Biochemist: The target is a pyrin domain-containing protein from Sander lucioperca: MEIPRKVVLGILDDLGADDFEEFKWHLQGVLNDFPAIPKSKLENENRVKTVNTMFQTYGKDTTKVTKIVLENMYQNELAQKLSETMNE

The starting nanobody, numbered sequentially along its chain, is: EVQLVESGGGLVQAGGSLRLSCAASGSFDDDSLNRWYRQAPGKQRELVASILGRGIKTYVDSVKGRFTISRDNAENTLYLQMNSLKPEDTAVYYCWDAKAGYNRVEYWGQGTQVTVSS

This is the structural model for those sequences.
């Protein structure tokens, strides 16, 4: 659990401020079959707190959700980096 | 259901400019993510530009410095100002809309043709 958490946080740290706001925007809607996170749990939240909220919501699927959001943002290099780091 | 109608396309000489408009039947607001996509003959549809919130704007590298996305929430209209047009910009341009929220639905316009002659 600690290693996936650090990997996801590293990905979010590689997003600029504007891209991080878009990342949080995507989490507010249903992603494939994964539930939405309410706006109130994401607005004004930093990257660390956002990762915590994602793990509370998605558990073991957090890295999968992270990849879906990055692909929806056309952040394909970061999505590939995540897959390579997690060995899928 | 939101309907999106693009206009402003046409034939233009290389180096010229066009301004595309996308009128929405619903309202745009700060929670709207809006995009322009384009599709050239024989190619996959590609992202051109995005706007979120009060002016968070992103662009594909090939149009940076030449294209500007903007949104007028009072008129429910999305714009794409295209300057220094190149033949490679020839495509059908599509307006796209999605709202924040639990049941997110994407809406697409019918597209407007942009043709850039050399």
């Amino acid at each position: 659990m600690e290693i996936p958490r650090k990997v996801v946080l590293g990905i979010l740290d590689d997003l600029g401020a504007d891209d991080f706001e878009e990342f949080k925007w995507h989490l507010q809607g249903v992603l494939n079959d994964f539930p939405a996170i309410p706006k109130s749990k994401l607005e004004n939240e930093n990257r660390v707190k956002t990762v915590n909220t994602m793990f509370q919501t998605y558990g073991k699927d957090t890295t999968k959700v992270t990849k879906i959001v990055l692909e929806n943002m056309y952040q394909n290099e970061l999505a590939q980096k995540l897959s390579e780091t997690m060995n899928e | 259901e939101v309907q999106l109608v693009e206009s402003g396309g046409g034939l233009v000489q290389a180096g010229g400019s066009l301004r595309l408009s996308c009128a929405a039947s619903g309202s745009f607001d700060d929670d709207s993510l809006n995009r322009w996509y384009r599709q050239a003959p024989g190619k996959q549809r590609e992202l051109v530009a995005s706007i979120l919130g009060r002016g968070i704007k992103t662009y594909v590298d090939s149009v940076k410095g030449r294209f500007t996305i903007s949104r007028d929430n009072a008129e429910n209209t999305l714009y794409l100002q295209m300057n220094s047009l190149k033949p490679e910009d020839t495509a059908v341009y599509y307006c796209w809309d999605a709202k924040a929220g639990y049941n997110r639905v994407e809406y697409w316009g019918q597209g407007t043709q942009v043709t850039v002659s050399s």

Structural biologist: All the structures and binding effects we discuss are computed, not measured.

Biochemist: What does E106D do?

Structural biologist: Predicted binding is essentially unchanged, so the parent sequence stays. Neither acid at this CDR3 position makes steady contact with the target, so shortening it probably matters little.

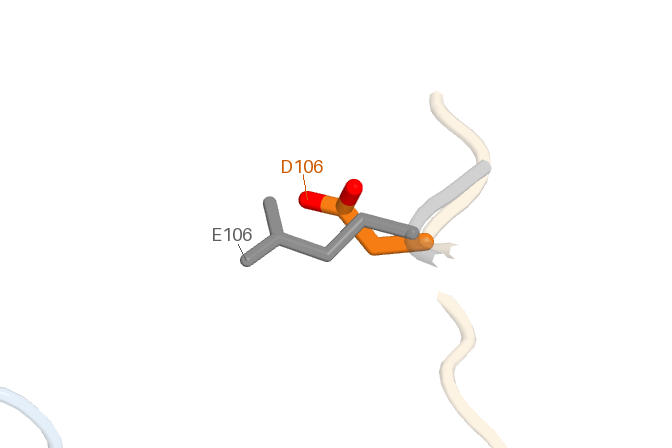
E106D, with no target residue near enough to draw; close-ups show old side chains in gray, new ones in orange and target residues in blue. Only one of the repeated predictions is pictured each time, with dashes for its possible hydrogen bonds; the text goes by what most predictions agree on, which may be fewer bonds.

Biochemist: And L52A?

Structural biologist: That gives a large predicted loss. Leu52 in CDR2 rests against the target's Glu22 and Trp25, and with alanine no reliable binding pose emerges. A methyl group is probably too small to cover that surface, so leucine stays.

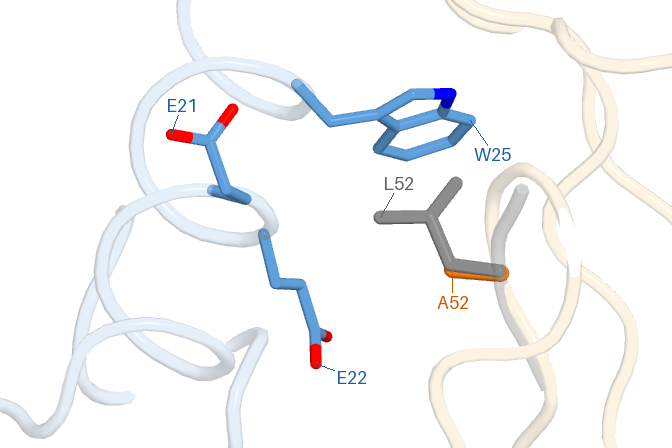
L52A overlaid on the parent's pose, with target Glu21, Glu22 and Trp25.

Biochemist: What about I56R+Y102R?

Structural biologist: Predicted binding is stronger, and this becomes the parent sequence. In CDR2, Arg56 lies against the target's Asp18 and Glu21, as isoleucine does. In CDR3, Arg102 keeps the backbone hydrogen bond to target Val30, but trades tyrosine's packing on that residue for packing on Ala36. Positive charge may suit this acidic site, though neither edit can take the credit alone.

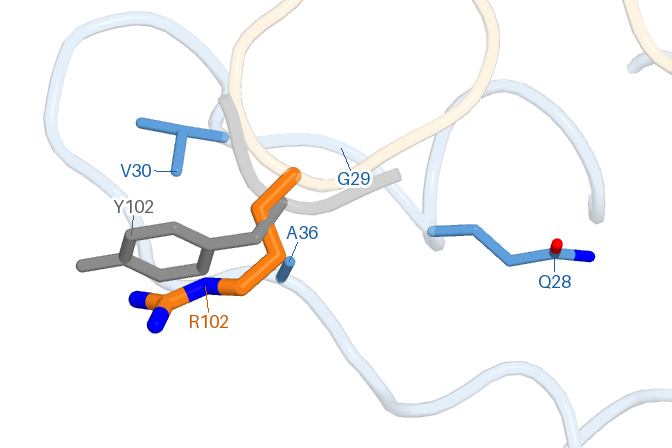
Y102R with target Gln28, Gly29, Val30 and Ala36.

Biochemist: How does L52V+R56K fare?

Structural biologist: It is much weaker in the prediction and is dropped. Both new side chains keep their predecessors' partners, and the binder's Thr58, Ala100 and Arg104 even add contacts. However, Arg102 loses its backbone bond to target Val30. That may contribute, but the contacts don't explain so large a drop.

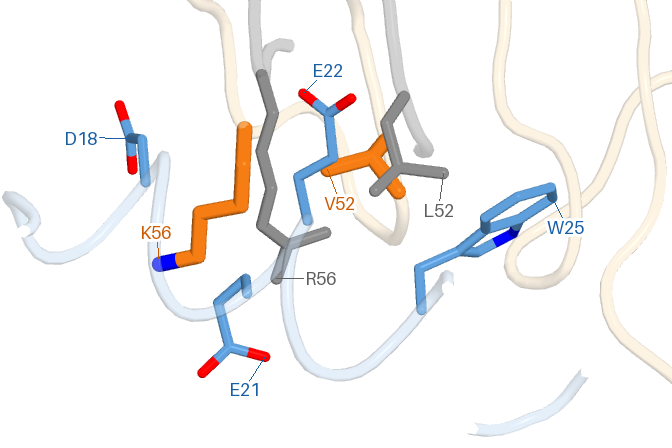
L52V+R56K with target Asp18, Glu21, Glu22 and Trp25.

Biochemist: And L52D+R56K?

Structural biologist: Another large predicted loss, with no dependable pose. Aspartate would replace leucine's nonpolar contact with a negative charge beside the target's Glu22. Repulsion is plausible, though the lysine may share the blame.

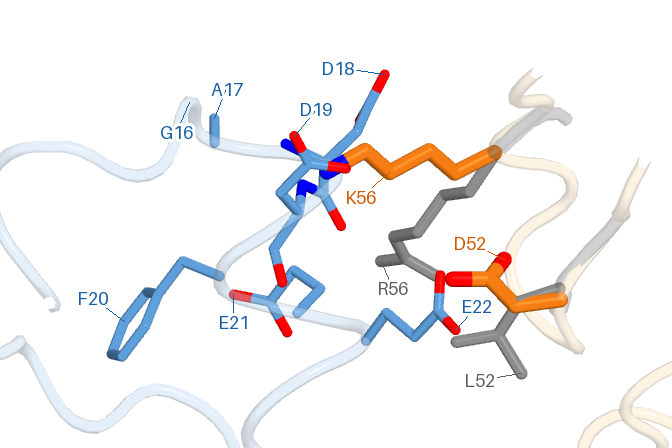
L52D+R56K overlaid on the parent's pose, near target Asp18, Asp19, Glu21 and Glu22.

Biochemist: What happens with R35S+G101L?

Structural biologist: Predicted binding falls sharply, and the complex can't be modelled with confidence. Arg35 in CDR1 forms a salt bridge with target Glu22, hydrogen-bonds to the Asn72 backbone and lies against Tyr74. Serine is too short to do all that. Gly101 in CDR3 only grazes target Gln28 and Gly29, but leucine could also strain the loop. We keep the parent sequence.

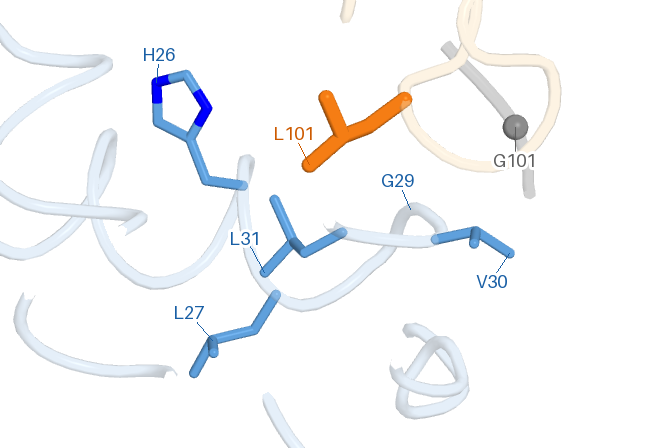
G101L overlaid on the parent's pose, with target His26, Leu27, Gly29, Val30 and Leu31.

Biochemist: And S32R+L52D?

Structural biologist: The predicted loss is large here too, and the pose is uncertain. Ser32 in CDR1 has no stable target contact to lose, so I suspect Asp52, which again gives up leucine's packing. It isn't isolated, though.

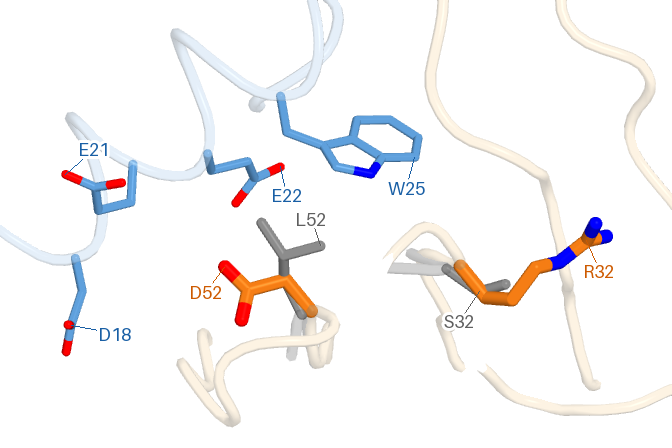
S32R+L52D overlaid on the parent's pose, with target Asp18, Glu21, Glu22 and Trp25.

Biochemist: What comes of D31V+A100Y?

Structural biologist: Weaker predicted binding, so neither edit is kept. In CDR1, Val31 preserves the backbone hydrogen bond to target Trp25 but cannot make aspartate's salt bridge with Lys39. In CDR3, where Ala100 only brushes that tryptophan, Tyr100 packs against it and Gln28, and hydrogen-bonds to the glutamine. The binder's Arg35 also loses its packing on target Tyr74. The new contacts apparently don't cover the cost.

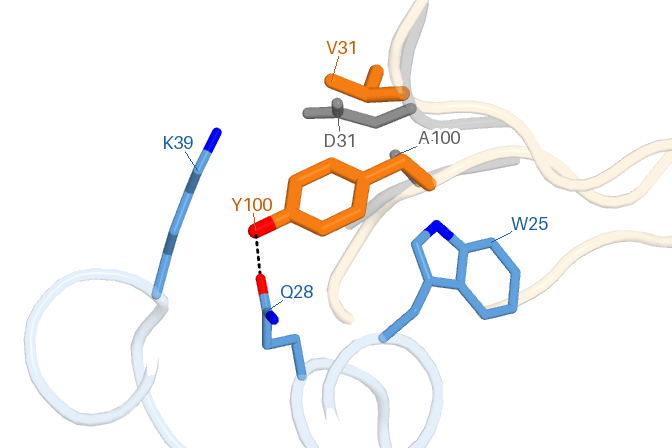
D31V+A100Y with target Trp25, Gln28 and Lys39.

Biochemist: How about R56K+N103S?

Structural biologist: This is a predicted loss, and the parent sequence stands. Lys56 still meets the target's Asp18 and Glu21, while Ser103 in CDR3 gives up asparagine's faint contact with target Val30. Every variant with Lys56 so far does worse, but each carries a second edit, and these contacts offer little explanation.

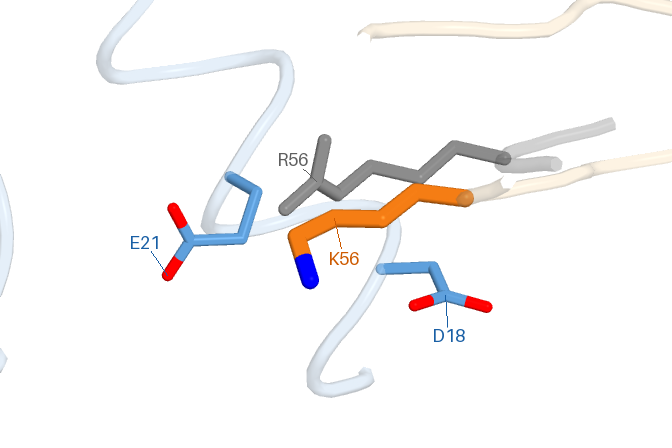
R56K with target Asp18 and Glu21.

Biochemist: What does L52F+A100W do?

Structural biologist: Predicted binding stays about level, so it isn't adopted. Phe52 adds target Glu21 to leucine's partners. The binder's Trp100 spreads over target Trp25, His26, Gln28 and Gly29, and hydrogen-bonds to the Trp25 backbone. Meanwhile Arg56 exchanges packing on target Glu21 for a salt bridge with Asp19, and Arg102 loses its backbone bond to target Val30. The bulky rings seem to fit, with gains and losses perhaps cancelling.

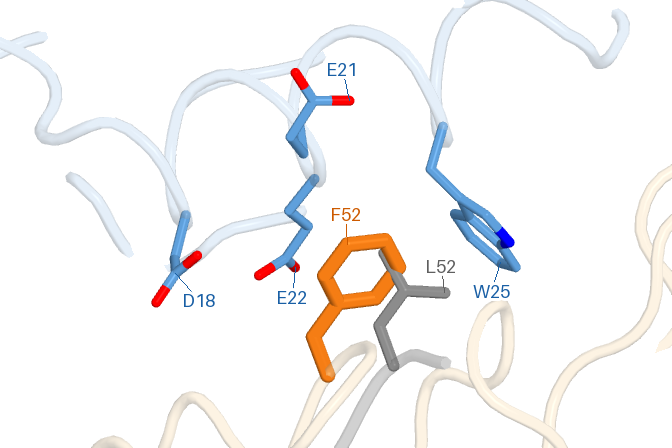
L52F with target Asp18, Glu21, Glu22 and Trp25.

Biochemist: And L52V+G101R?

Structural biologist: There is no real predicted change, and no new parent sequence. Val52 holds on to target Glu22 and Trp25, while Arg101 finds no steady partner. The binder's Arg56 gains a salt bridge to target Asp18, Thr58 touches that same aspartate, and Ala100 meets target Gln28. Valine can evidently serve at 52, so it is unlikely to be the whole cause of the loss with L52V+R56K.

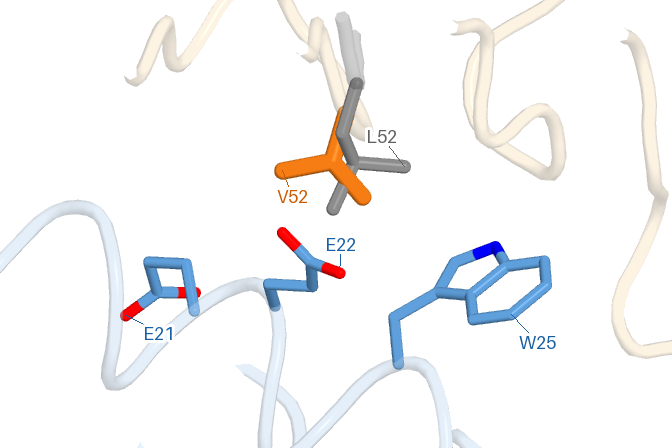
L52V with target Glu21, Glu22 and Trp25.

Biochemist: What about R56I+A98L?

Structural biologist: The pair brings a predicted gain and becomes the parent sequence. Position 56 returns to isoleucine, now resting on target Asp18 without Glu21. In CDR3, Leu98 contacts target Trp25 as alanine does, but offers the indole ring more nonpolar surface. That is a plausible source of the gain, though the edits aren't separated.

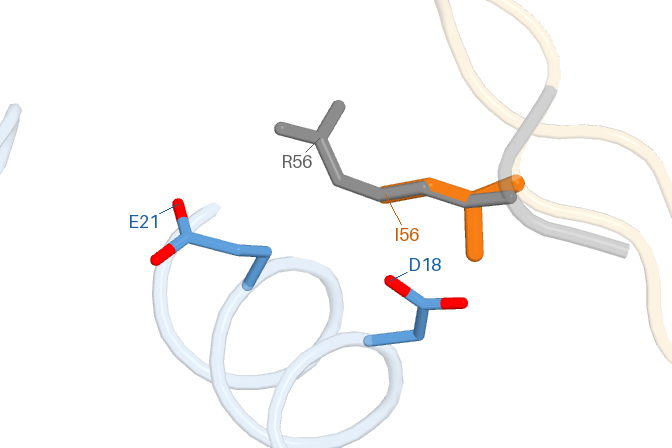
R56I with target Asp18 and Glu21.

Biochemist: How does K57I fare?

Structural biologist: Predicted binding is stronger, and Ile57 joins the parent sequence. Neither side chain at this CDR2 position touches the target consistently, so contacts don't explain it. A beta-branched residue might steady the local backbone, but that is a guess.

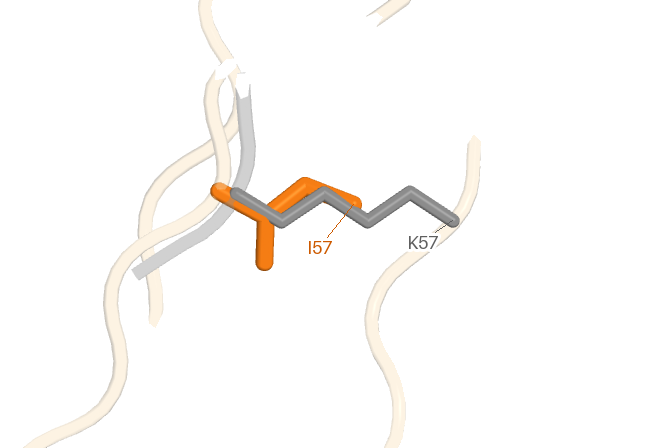
K57I, with no target residue near enough to draw.

Biochemist: And R104Y?

Structural biologist: A large predicted loss follows, so arginine stays. Arg104 in CDR3 hydrogen-bonds to the backbone of target Trp25 and lies against that residue and Gly29. With tyrosine there is no trustworthy pose. A stiff ring probably can't reproduce arginine's flexible reach and hydrogen bonding.

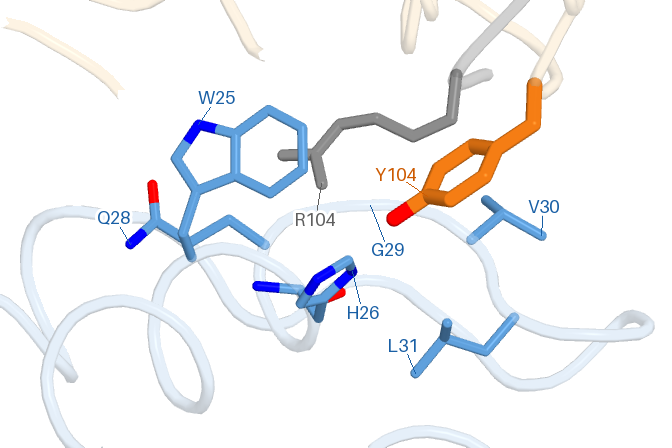
R104Y overlaid on the parent's pose, near target Trp25, His26, Gln28, Gly29 and Val30.

Biochemist: What happens with L33P+L52M?

Structural biologist: Predicted binding is far weaker, with no convincing placement of the binder. Both leucines normally press on target Trp25. Proline could distort CDR1 at 33, whereas methionine seems a milder change, given that 52 accepts other sizeable nonpolar residues. I can't apportion the loss, and both leucines stay.

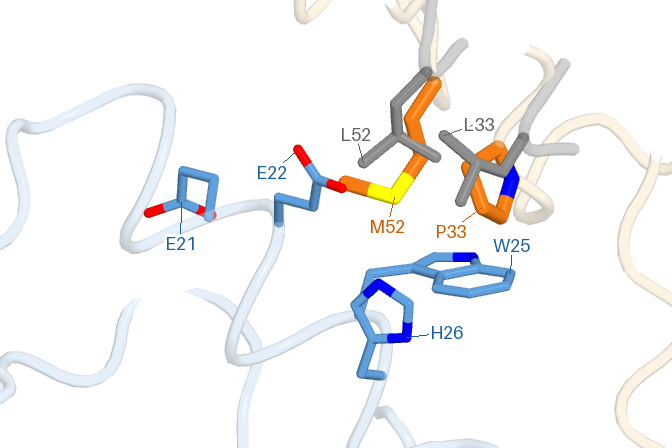
L33P+L52M with target Glu21, Glu22, Trp25 and His26.

Biochemist: What about D31W?

Structural biologist: On its own it causes a large predicted loss and is dropped. The backbone hydrogen bond to target Trp25 survives, and this parent's Asp31 has no steady salt bridge to lose, so the contacts don't account for it. A small acid may simply suit the loop, and the nearby target Lys39, better than a hydrophobic group.

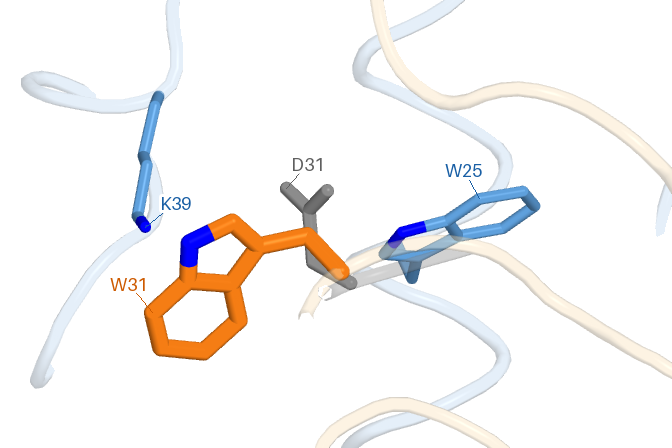
D31W with target Trp25 and Lys39.

Biochemist: And L33F+R102V?

Structural biologist: Predicted binding drops steeply, leaving no reliable pose and the parent sequence unchanged. Phenylalanine may crowd target Trp25 where Leu33 fits. Valine at 102 could in principle keep the backbone bond to target Val30, but might reshape the loop. Either edit could be responsible.

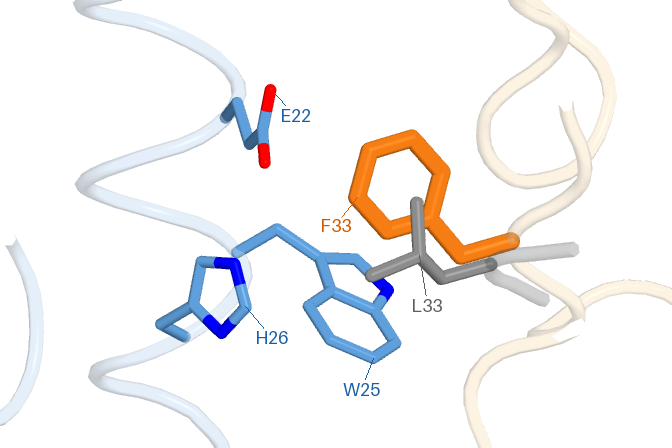
L33F with target Glu22, Trp25 and His26.

Biochemist: How does D31V+R104M turn out?

Structural biologist: It is a large predicted loss and isn't kept. Both positions lose their hydrogen bonds to target Trp25, and the binder is modelled in a different pose. Val31 now meets the target's Glu2, Ile3 and Lys6, while Met104 meets its Arg5, Val48, Val51 and Asn52. Val31 keeps the original site in the earlier variant, so I suspect the loss of arginine's polar tip.

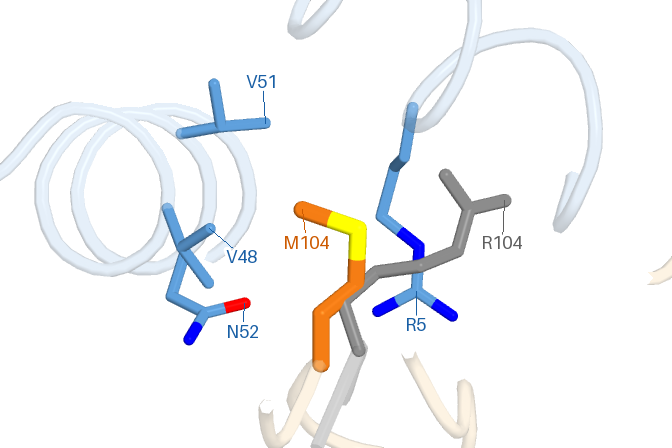
R104M with the old binder overlaid on the new pose, beside target Arg5, Val48, Val51 and Asn52.

Biochemist: And I56R+R102N?

Structural biologist: Predicted binding is much weaker, so the parent sequence holds. Arg56 rests on target Asp18 just as isoleucine does, but Asn102 loses the backbone bond to target Val30 and hardly reaches it. Since an earlier parent carries Arg56, position 102 is the likelier cause.

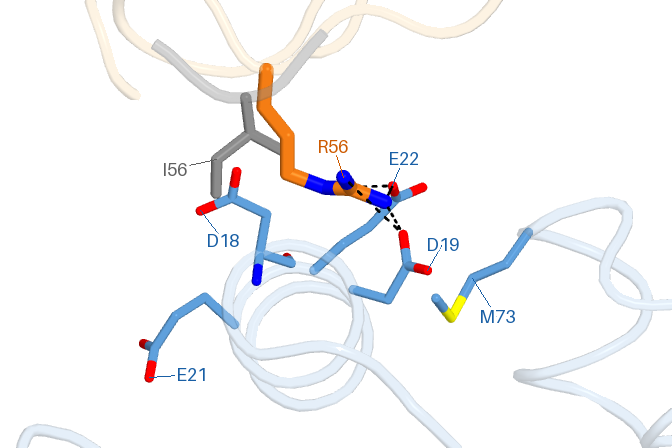
I56R with target Asp18, Asp19, Glu21, Glu22 and Met73.

Biochemist: Which design comes out best overall?

Structural biologist: The one carrying K57I+A98L+Y102R, with position 56 back at its original isoleucine. Its predicted binding is far stronger than the starting design's, and its interface is modelled with confidence.

Its sequence is: EVQLVESGGGLVQAGGSLRLSCAASGSFDDDSLNRWYRQAPGKQRELVASILGRGIITYVDSVKGRFTISRDNAENTLYLQMNSLKPEDTAVYYCWDLKAGRNRVEYWGQGTQVTVSS

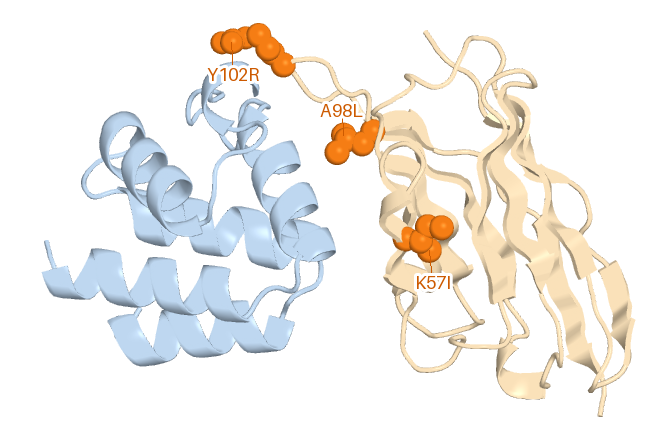
The final complex, with the target pale blue, the binder pale orange and side chains that differ from the start as orange spheres.

Biochemist: So what does this target want from a binder?

Structural biologist: The predictions favor nonpolar cover for target Trp25, supplied by the binder's Leu33, Leu52 and Leu98. Position 52 seems to need a nonpolar side chain larger than alanine, with valine and phenylalanine tolerated in some pairings. Around that core, Arg104 and the backbone of Asp31 hydrogen-bond to the same tryptophan, and the backbone of Arg102 pairs with target Val30.

The binder's Arg35 engages target Glu22, Asn72 and Tyr74. Framework residues Tyr37 and Leu47 also contact that tyrosine, though no variant tests them. Isoleucine or arginine can sit at 56 against target Asp18, and isoleucine is favored over lysine at 57 despite making no steady contact.

The predictions argue against alanine at 52, tryptophan at 31 and tyrosine at 104. Paired edits also cast doubt on aspartate at 52, lysine at 56, valine at 31, and replacing Leu33, Arg35 or Arg102. Big rings at 100 add contacts without a predicted gain in the pairs tried, so a larger interface alone is not enough.